# Reshaping a helical minibinder for a DUF5675 protein

A leucine on a strand of the target offers a binder two things at once: a backbone to hydrogen bond with and a greasy side chain to lean against. It belongs to a DUF5675 domain-containing protein from unclassified Caudoviricetes, and the sequence used here may be a single domain of it. The binder is a helical miniprotein of 77 residues. All structures and binding effects below are computed predictions, not measurements.

Target sequence: MFKQYLDYAVGCLLRPSDDILTQDLTEEDEILDNDRLVRLLRTYKKDGTVGDLVFPCGESLKALERPWLNNKKSESCIPEGLYAVALRDSPIVERTSKGKYKKGYEIVAVPDRTFIMFHIGNYVRNSDGCVLTGTTEGESDGLPAVWSSAVAFDKFMSLMEKHKITHIHIEEQA

Starting binder: NRAKEIAARNARSLAKRGESLNSVIEYIFLTYYVVSPKYSEEKIREAMKEVKRWVKEKGRKVTPEELVEEAERVLSQ

That leucine is target Leu82, and binder Asn10 and Tyr27 both hydrogen bond to its backbone. The binder's first helix runs past target Glu80, Gly81, Ala109 and Pro111. Its second covers target Ile31, Leu32, Leu37, Leu82, His167 and His169, and its third reaches target Leu21 and Leu32.

Each round swaps one or more binder residues in the baseline, meaning the best design so far.

## 1. Position 41

Lysine in place of Glu41, against the starting design: stronger predicted binding.

On the third helix, the glutamate only grazes target Leu32, whereas the lysine rests against it as the binder shifts. Lysine has a longer run of carbons before its charge, which plausibly suits a leucine neighbour. A positive charge may also be more welcome on this acidic stretch of the target, though no salt bridge appears. Lys41 is carried forward.

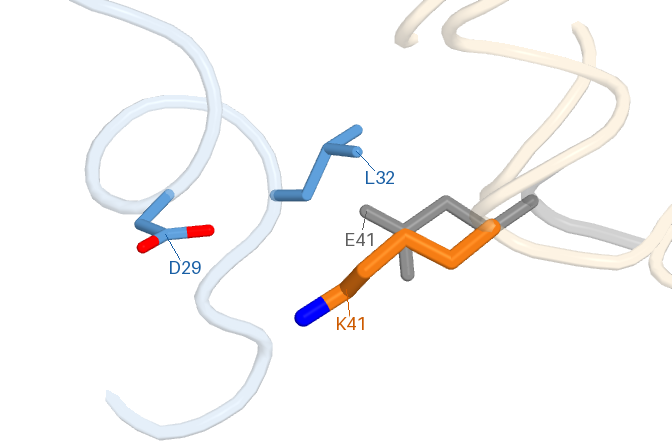
Lysine (orange) in place of Glu41 (gray), with target Asp29 and Leu32 (blue). Only one of the repeated predictions is pictured each time, with dashes for its possible hydrogen bonds; the description keeps to bonds found in a majority of the models.

## 2. Positions 2, 10, 13 and 62

With asparagine in place of Arg2, methionine in place of both Asn10 and Ser13, and tyrosine in place of Val62, the binder is predicted to hold the target far more loosely.

The variant has no reliable placement, so only the old contacts offer clues. On the first helix, Arg2 forms a salt bridge with target Glu80, while Asn10 and Ser13 hydrogen bond to the backbones of target Leu82 and Ala109, respectively. Val62, in a loop, has no lasting contact. Removing those polar links together is a likely cause, but no single swap can be blamed. The baseline stands.

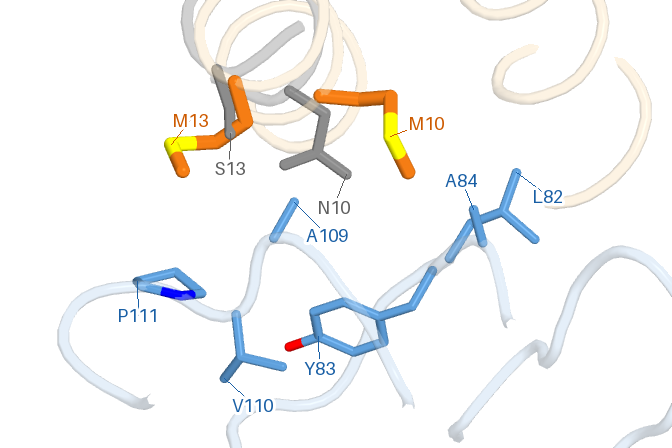
Methionine in place of Asn10 and Ser13, with target Leu82, Tyr83, Ala109 and Pro111.

## 3. Position 27

With methionine in place of Tyr27, the modelled grip on the target tightens greatly.

This second-helix tyrosine both touches target Leu82 and hydrogen bonds to its backbone. Methionine gives up the bond but nestles among target Leu82, Tyr83 and His167. A flexible, nonpolar chain seems to fit here better than a rigid ring.

The binder also resettles: its Ala15 meets target Leu14, its Pro64 meets target Cys12, and its Lys41 bonds to the backbone of target Leu32. A hydrogen bond can be worth trading for a better overall fit. Met27 joins the baseline.

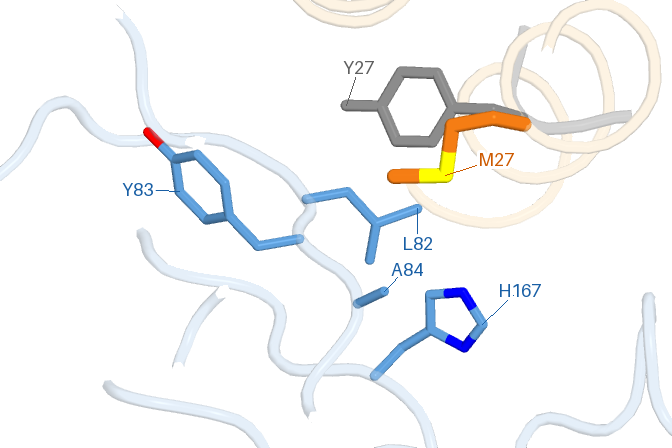
Methionine in place of Tyr27, with target Leu82, Tyr83, Ala84 and His167.

## 4. Positions 13, 23, 30 and 52

Here arginine in place of Ser13, aspartate in place of Ser23, isoleucine in place of Leu30 and tyrosine in place of Lys52 sharply lower predicted binding.

In the baseline, Leu30 lies against target Leu32, Leu82 and His167, and Ser13 against target Ala109. Lys52 skims target Ile20, and Ser23 has no regular partner. The variant cannot be placed with any certainty. Isoleucine's branch near the backbone may spoil the fit at 30, or arginine may crowd position 13, but the effects cannot be separated. None of the swaps is kept.

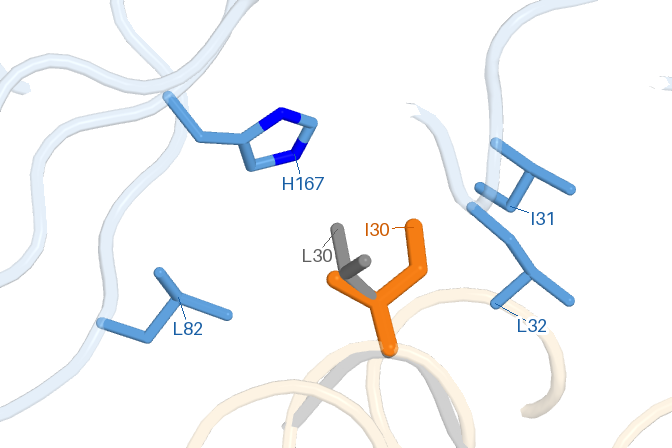
Isoleucine in place of Leu30, laid onto the earlier design's pose, with target Ile31, Leu32, Leu82 and His167.

## 5. Positions 27, 34, 48 and 55

Isoleucine in place of Met27, serine in place of Val34, valine in place of Met48 and isoleucine in place of Val55 together flag a large predicted loss of affinity.

Again no dependable bound arrangement emerges. Met27 normally contacts target Leu82, Tyr83 and His167, and Val34 contacts target Leu37, Leu82 and His169. A shorter, branched isoleucine and a small, polar serine could both leave this surface poorly covered. On the third helix, Val55 touches target Pro16 and Met48 has no consistent contact, and their swaps may contribute too. The baseline is unchanged.

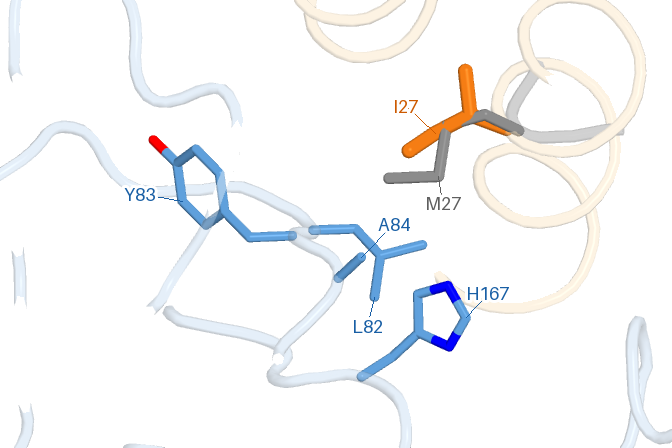
Isoleucine in place of Met27, laid onto the earlier design's pose, with target Leu82, Tyr83, Ala84 and His167.

## 6. Position 17

Leucine in place of Arg17, against the baseline: about equivalent in predicted binding.

Either side chain reaches from the first helix to target Ala109, suggesting that this contact needs only a carbon surface. As the binder moves, its Arg45 and Lys49 pick up target Asp29 and Leu25, while its Ala15 leaves target Leu14. These changes may cancel out. Arg17 stays.

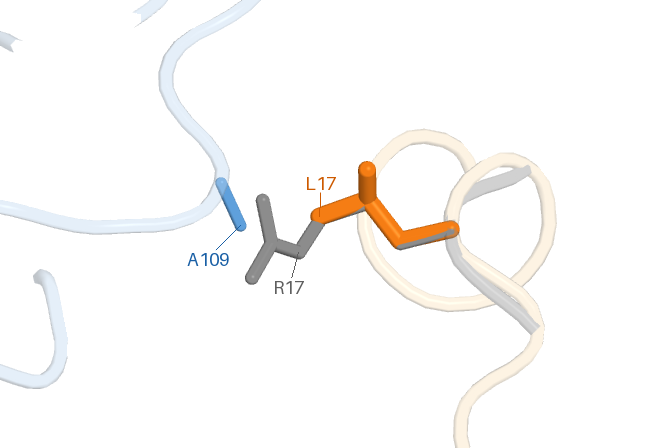
Leucine in place of Arg17 beside target Ala109, with the old binder laid onto the new pose.

## 7. Position 9

Once leucine stands in place of Arg9, the binder is expected to bind much more loosely.

The first-helix arginine hydrogen bonds to the backbone of target Glu80 and lies along target Pro111. Leucine's side chain cannot make that bond and hardly reaches the proline. The binder shifts, pulling its Met27 off target Leu82 and Tyr83 and its Ala15 off target Leu14. A new salt bridge from binder Lys16 to target Asp112 does not compensate. Unlike Arg17, this arginine appears to hold the wider interface in register, and it is retained.

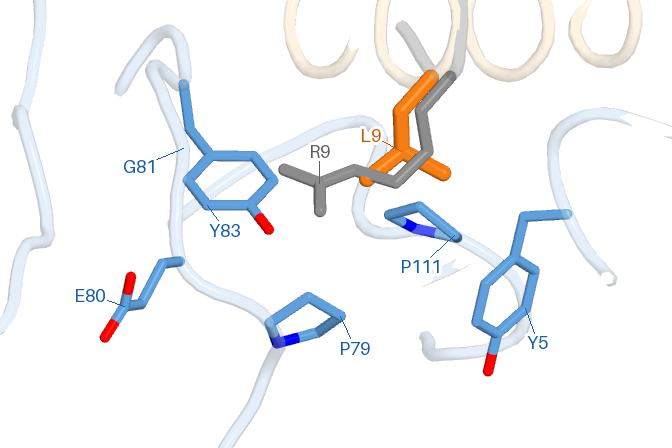
Leucine in place of Arg9, with target Glu80, Gly81, Tyr83 and Pro111.

## 8. Position 44

With phenylalanine in place of Ile44, the computed grip loosens.

Isoleucine on the third helix sits against target Leu32, but the larger ring only brushes it. Binder Ala15 and Pro64 also lose target Leu14 and Cys12. The ring probably fits badly enough to displace the binder, so extra bulk yields less contact. Ile44 remains.

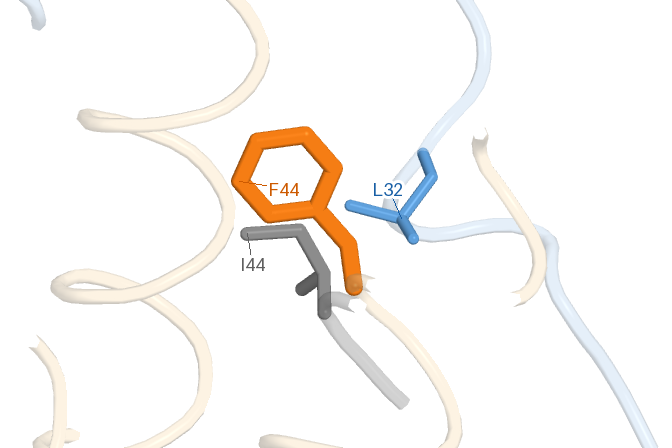
Phenylalanine in place of Ile44, with target Leu32.

## 9. Position 13

Here threonine in place of Ser13 raises predicted binding.

Both residues touch target Ala109, and threonine keeps the hydroxyl while adding a methyl group. In the adjusted pose, binder Arg17 hydrogen bonds to the backbones of target Val110 and Arg113. Meanwhile binder Leu14 and Leu21 part from target Ala109 and Ile20, and binder Lys41 loses its bond to target Leu32. The gain may come from this repositioning more than from the local contact. Thr13 enters the baseline.

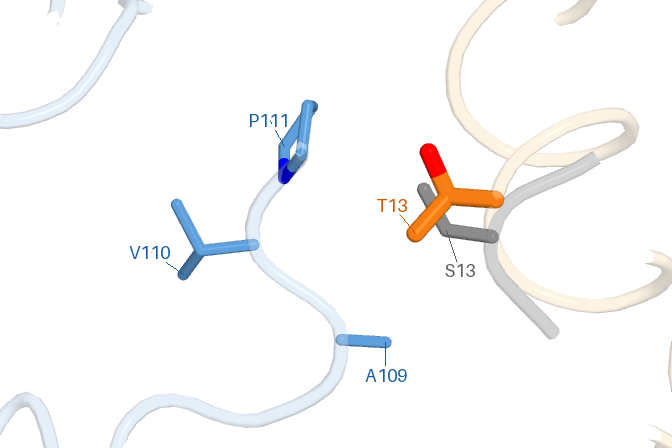
Threonine in place of Ser13, with target Ala109, Val110 and Pro111.

## 10. Position 63

Serine in place of Thr63 registers as a possible non-event for predicted affinity.

This loop threonine makes only glancing contact with target Tyr8 and Leu14, and serine makes none that persists. Although the binder shifts, the missing methyl group apparently contributes little. The swap is set aside.

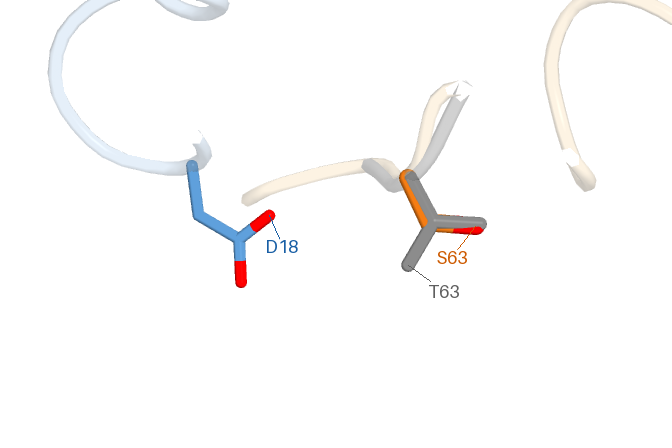
Serine in place of Thr63, with target Asp18 and the old binder laid onto the new pose.

## 11. Position 46

Arginine in place of Glu46, compared with the baseline: much the same modelled binding.

The pose moves, but neither side chain engages the target from this third-helix position. Round 1 also reverses a charge on this helix, at a residue within reach of the target, so location seems to matter more than net charge. Glu46 stays.

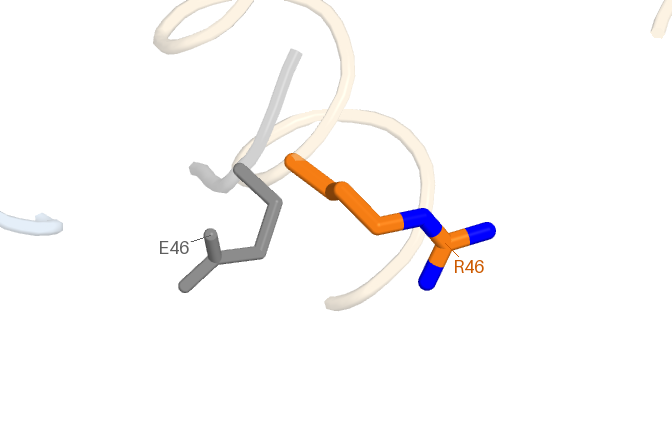
Arginine in place of Glu46, with no target residue near enough to be drawn.

## 12. Position 22

With arginine in place of Asn22, the binder is predicted to bind about as before.

The second-helix asparagine lightly touches target Ile20 and Gln23. After a shift, arginine presses on target Ile20 and forms a salt bridge with target Glu27. The richer contacts do not explain the flat result, though an exposed salt bridge often barely repays the cost of shedding water and immobilizing a long side chain. Asn22 is kept.

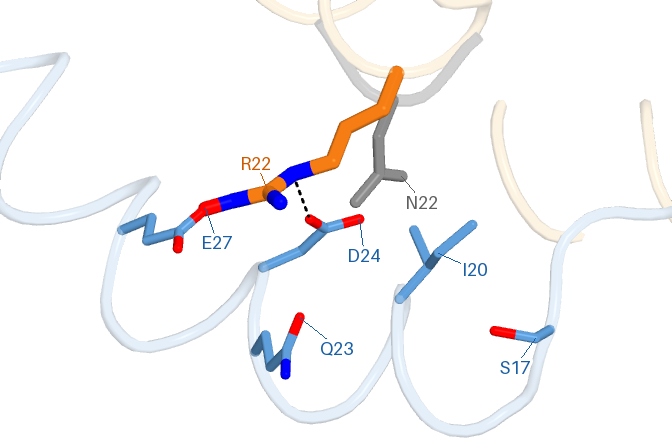
Arginine in place of Asn22, with target Ile20, Gln23 and Glu27.

## 13. Positions 12, 26, 48 and 61

With glutamate in place of Arg12, asparagine in place of Glu26, arginine in place of Met48 and alanine in place of Lys61, the predicted grip tightens.

Glu26 sits close to the like charge of target Glu28, whereas neutral asparagine settles against it. Met48 also touches target Glu28, and arginine instead forms a salt bridge with target Asp29. In the loop, Ala61 keeps the contact with target Leu13 and adds target Arg15, which a lysine might repel. Position 12 has no stable contact either way.

As the binder moves, its Arg45 gains target Leu32 and a salt bridge with target Asp33, its Leu21 regains target Ile20, and its Leu30 leaves target Leu32. Better charge matching is a reasonable reading, but the credit belongs to the group. All four swaps are carried forward.

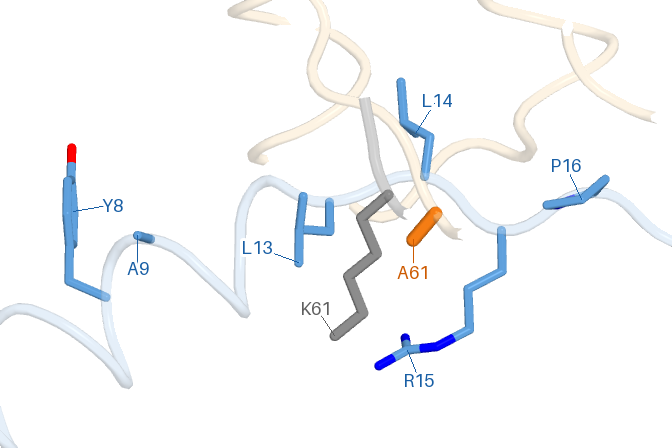
Alanine in place of Lys61, with target Leu13, Leu14, Arg15 and Pro16.

## 14. Position 33

Here phenylalanine in place of Tyr33 keeps computed binding steady.

Both rings lean from the second helix onto target Leu32. The ring presumably does the work, leaving the hydroxyl dispensable. The baseline keeps Tyr33.

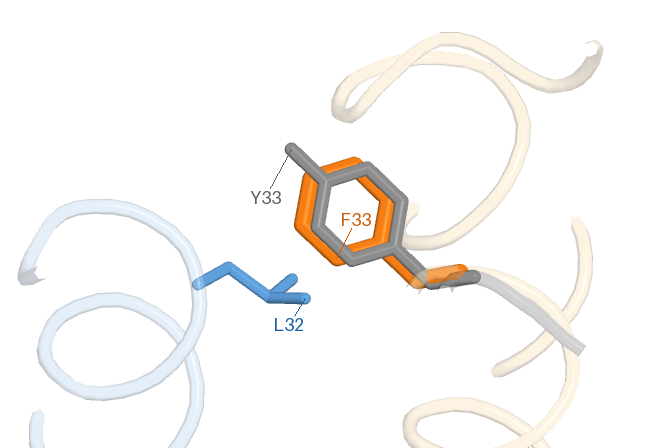
Phenylalanine in place of Tyr33, with target Leu32.

## 15. Position 63

The signal from arginine in place of Thr63 is little or no change in predicted affinity.

Threonine now skirts target Cys12, Leu13 and Leu14, and arginine just reaches the first two. Together with the serine in round 10, this suggests a tolerant position at the rim of the interface. The swap is not adopted.

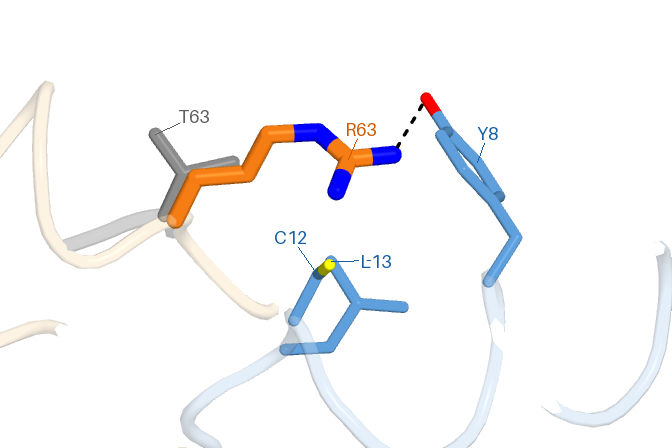
Arginine in place of Thr63, with target Tyr8, Cys12 and Leu13.

## 16. Position 25

Valine in place of Ile25, against the baseline: roughly equivalent predicted strength.

Shortening this second-helix side chain removes a faint contact with target Ile20, apparently too marginal to matter. Ile25 stays.

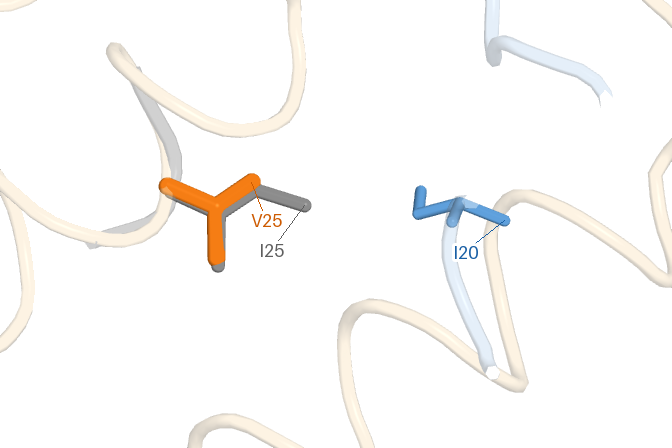
Valine in place of Ile25, with target Ile20.

## 17. Positions 13, 23, 55 and 61

Once it carries phenylalanine in place of Thr13, arginine in place of Ser23, methionine in place of Val55 and leucine in place of Ala61, the binder is modelled as binding far more loosely.

Every swap adds bulk. Phe13 leaves target Ala109 for target Ala84, Ala86 and His167. Arg23, at a previously idle position, pairs with target Asp35 but also presses against the like charge of target Arg36. Met55 keeps target Pro16 and adds target Arg15, while Leu61 retains alanine's partners.

In the shifted complex, binder Asn22 gains target Ile20, but binder Arg9, Arg17 and Val34 lose their contacts with target Pro111, Ala109 and Leu82, respectively. The larger residues may collectively lever the binder off its seat. None is kept.

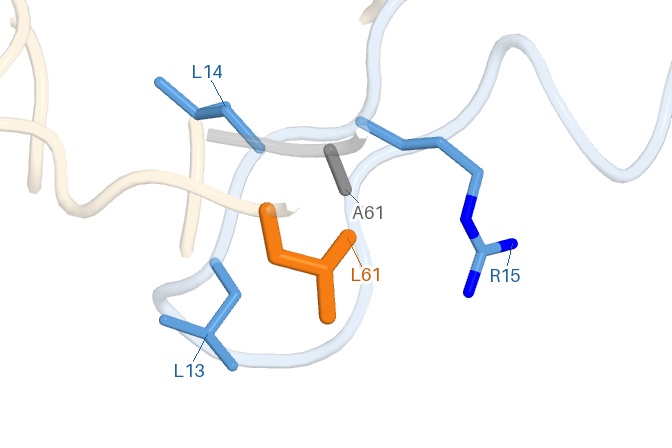
Leucine in place of Ala61, with target Leu13, Leu14 and Arg15 and the old binder laid onto the new pose.

## 18. Position 35

With alanine in place of Val35, the expected grip loosens greatly.

The second-helix valine rests on target His169, which alanine can scarcely reach. No other contact change accounts for so large an effect, which suggests that covering this histidine matters. Val35 is retained.

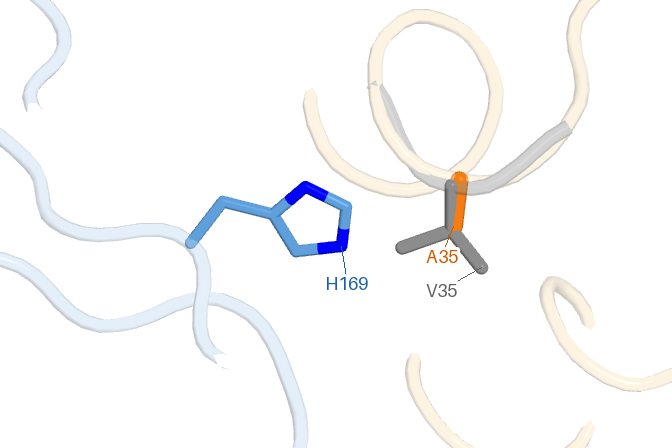
Alanine in place of Val35, with target His169.

## The resulting design

The best design is the one from round 13: NRAKEIAARNAETLAKRGESLNSVINMIFLTYYVVSPKYSKEKIREARKEVKRWVKEKGRAVTPEELVEEAERVLSQ

It carries Glu12, Thr13, Asn26, Met27, Lys41, Arg48 and Ala61. Its predicted binding is far stronger than the starting design's, and its interface is modelled with confidence.

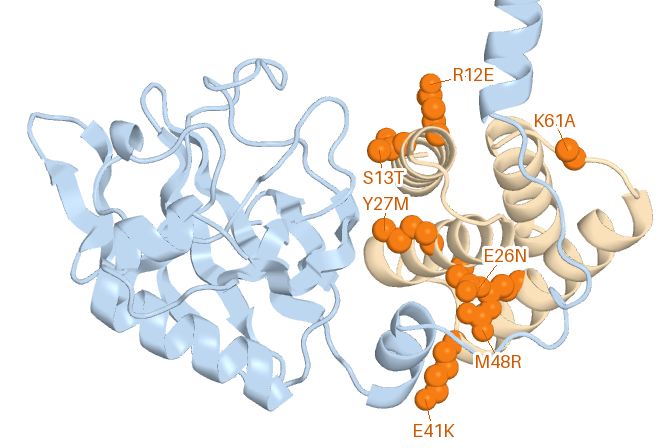
The whole final complex, with the target pale blue, the binder pale orange and side chains that differ from the start as orange spheres.

## What this target wants

The predictions favor well-fitted nonpolar side chains over target Leu82, Tyr83, His167 and His169. On the binder, that means a flexible methionine at 27 and a valine at 35, both supported by single swaps. Binder Leu30 and Val34 complete the patch, although they are tested only in groups.

On the first helix, they favor arginine at 9, which in the final model bonds to target Tyr83 and the backbone of target Glu80, and a compact threonine at 13 beside target Ala109. Binder Arg2 and Asn10 supply polar links that are probably worth preserving.

Around target Leu32, the models prefer lysine at 41 and isoleucine at 44, and accept either tyrosine or phenylalanine at 33. The nearby acids, target Glu28, Asp29 and Asp33, appear to suit a neutral residue at 26 and arginines at 45 and 48.

Binder positions 17, 22, 25, 46 and 63 tolerate the swaps tried without predicted benefit. The predictions argue against removing the hydrogen bonding at 9, shrinking 35, placing an aromatic ring at 27 or 44, and enlarging several interface residues at once.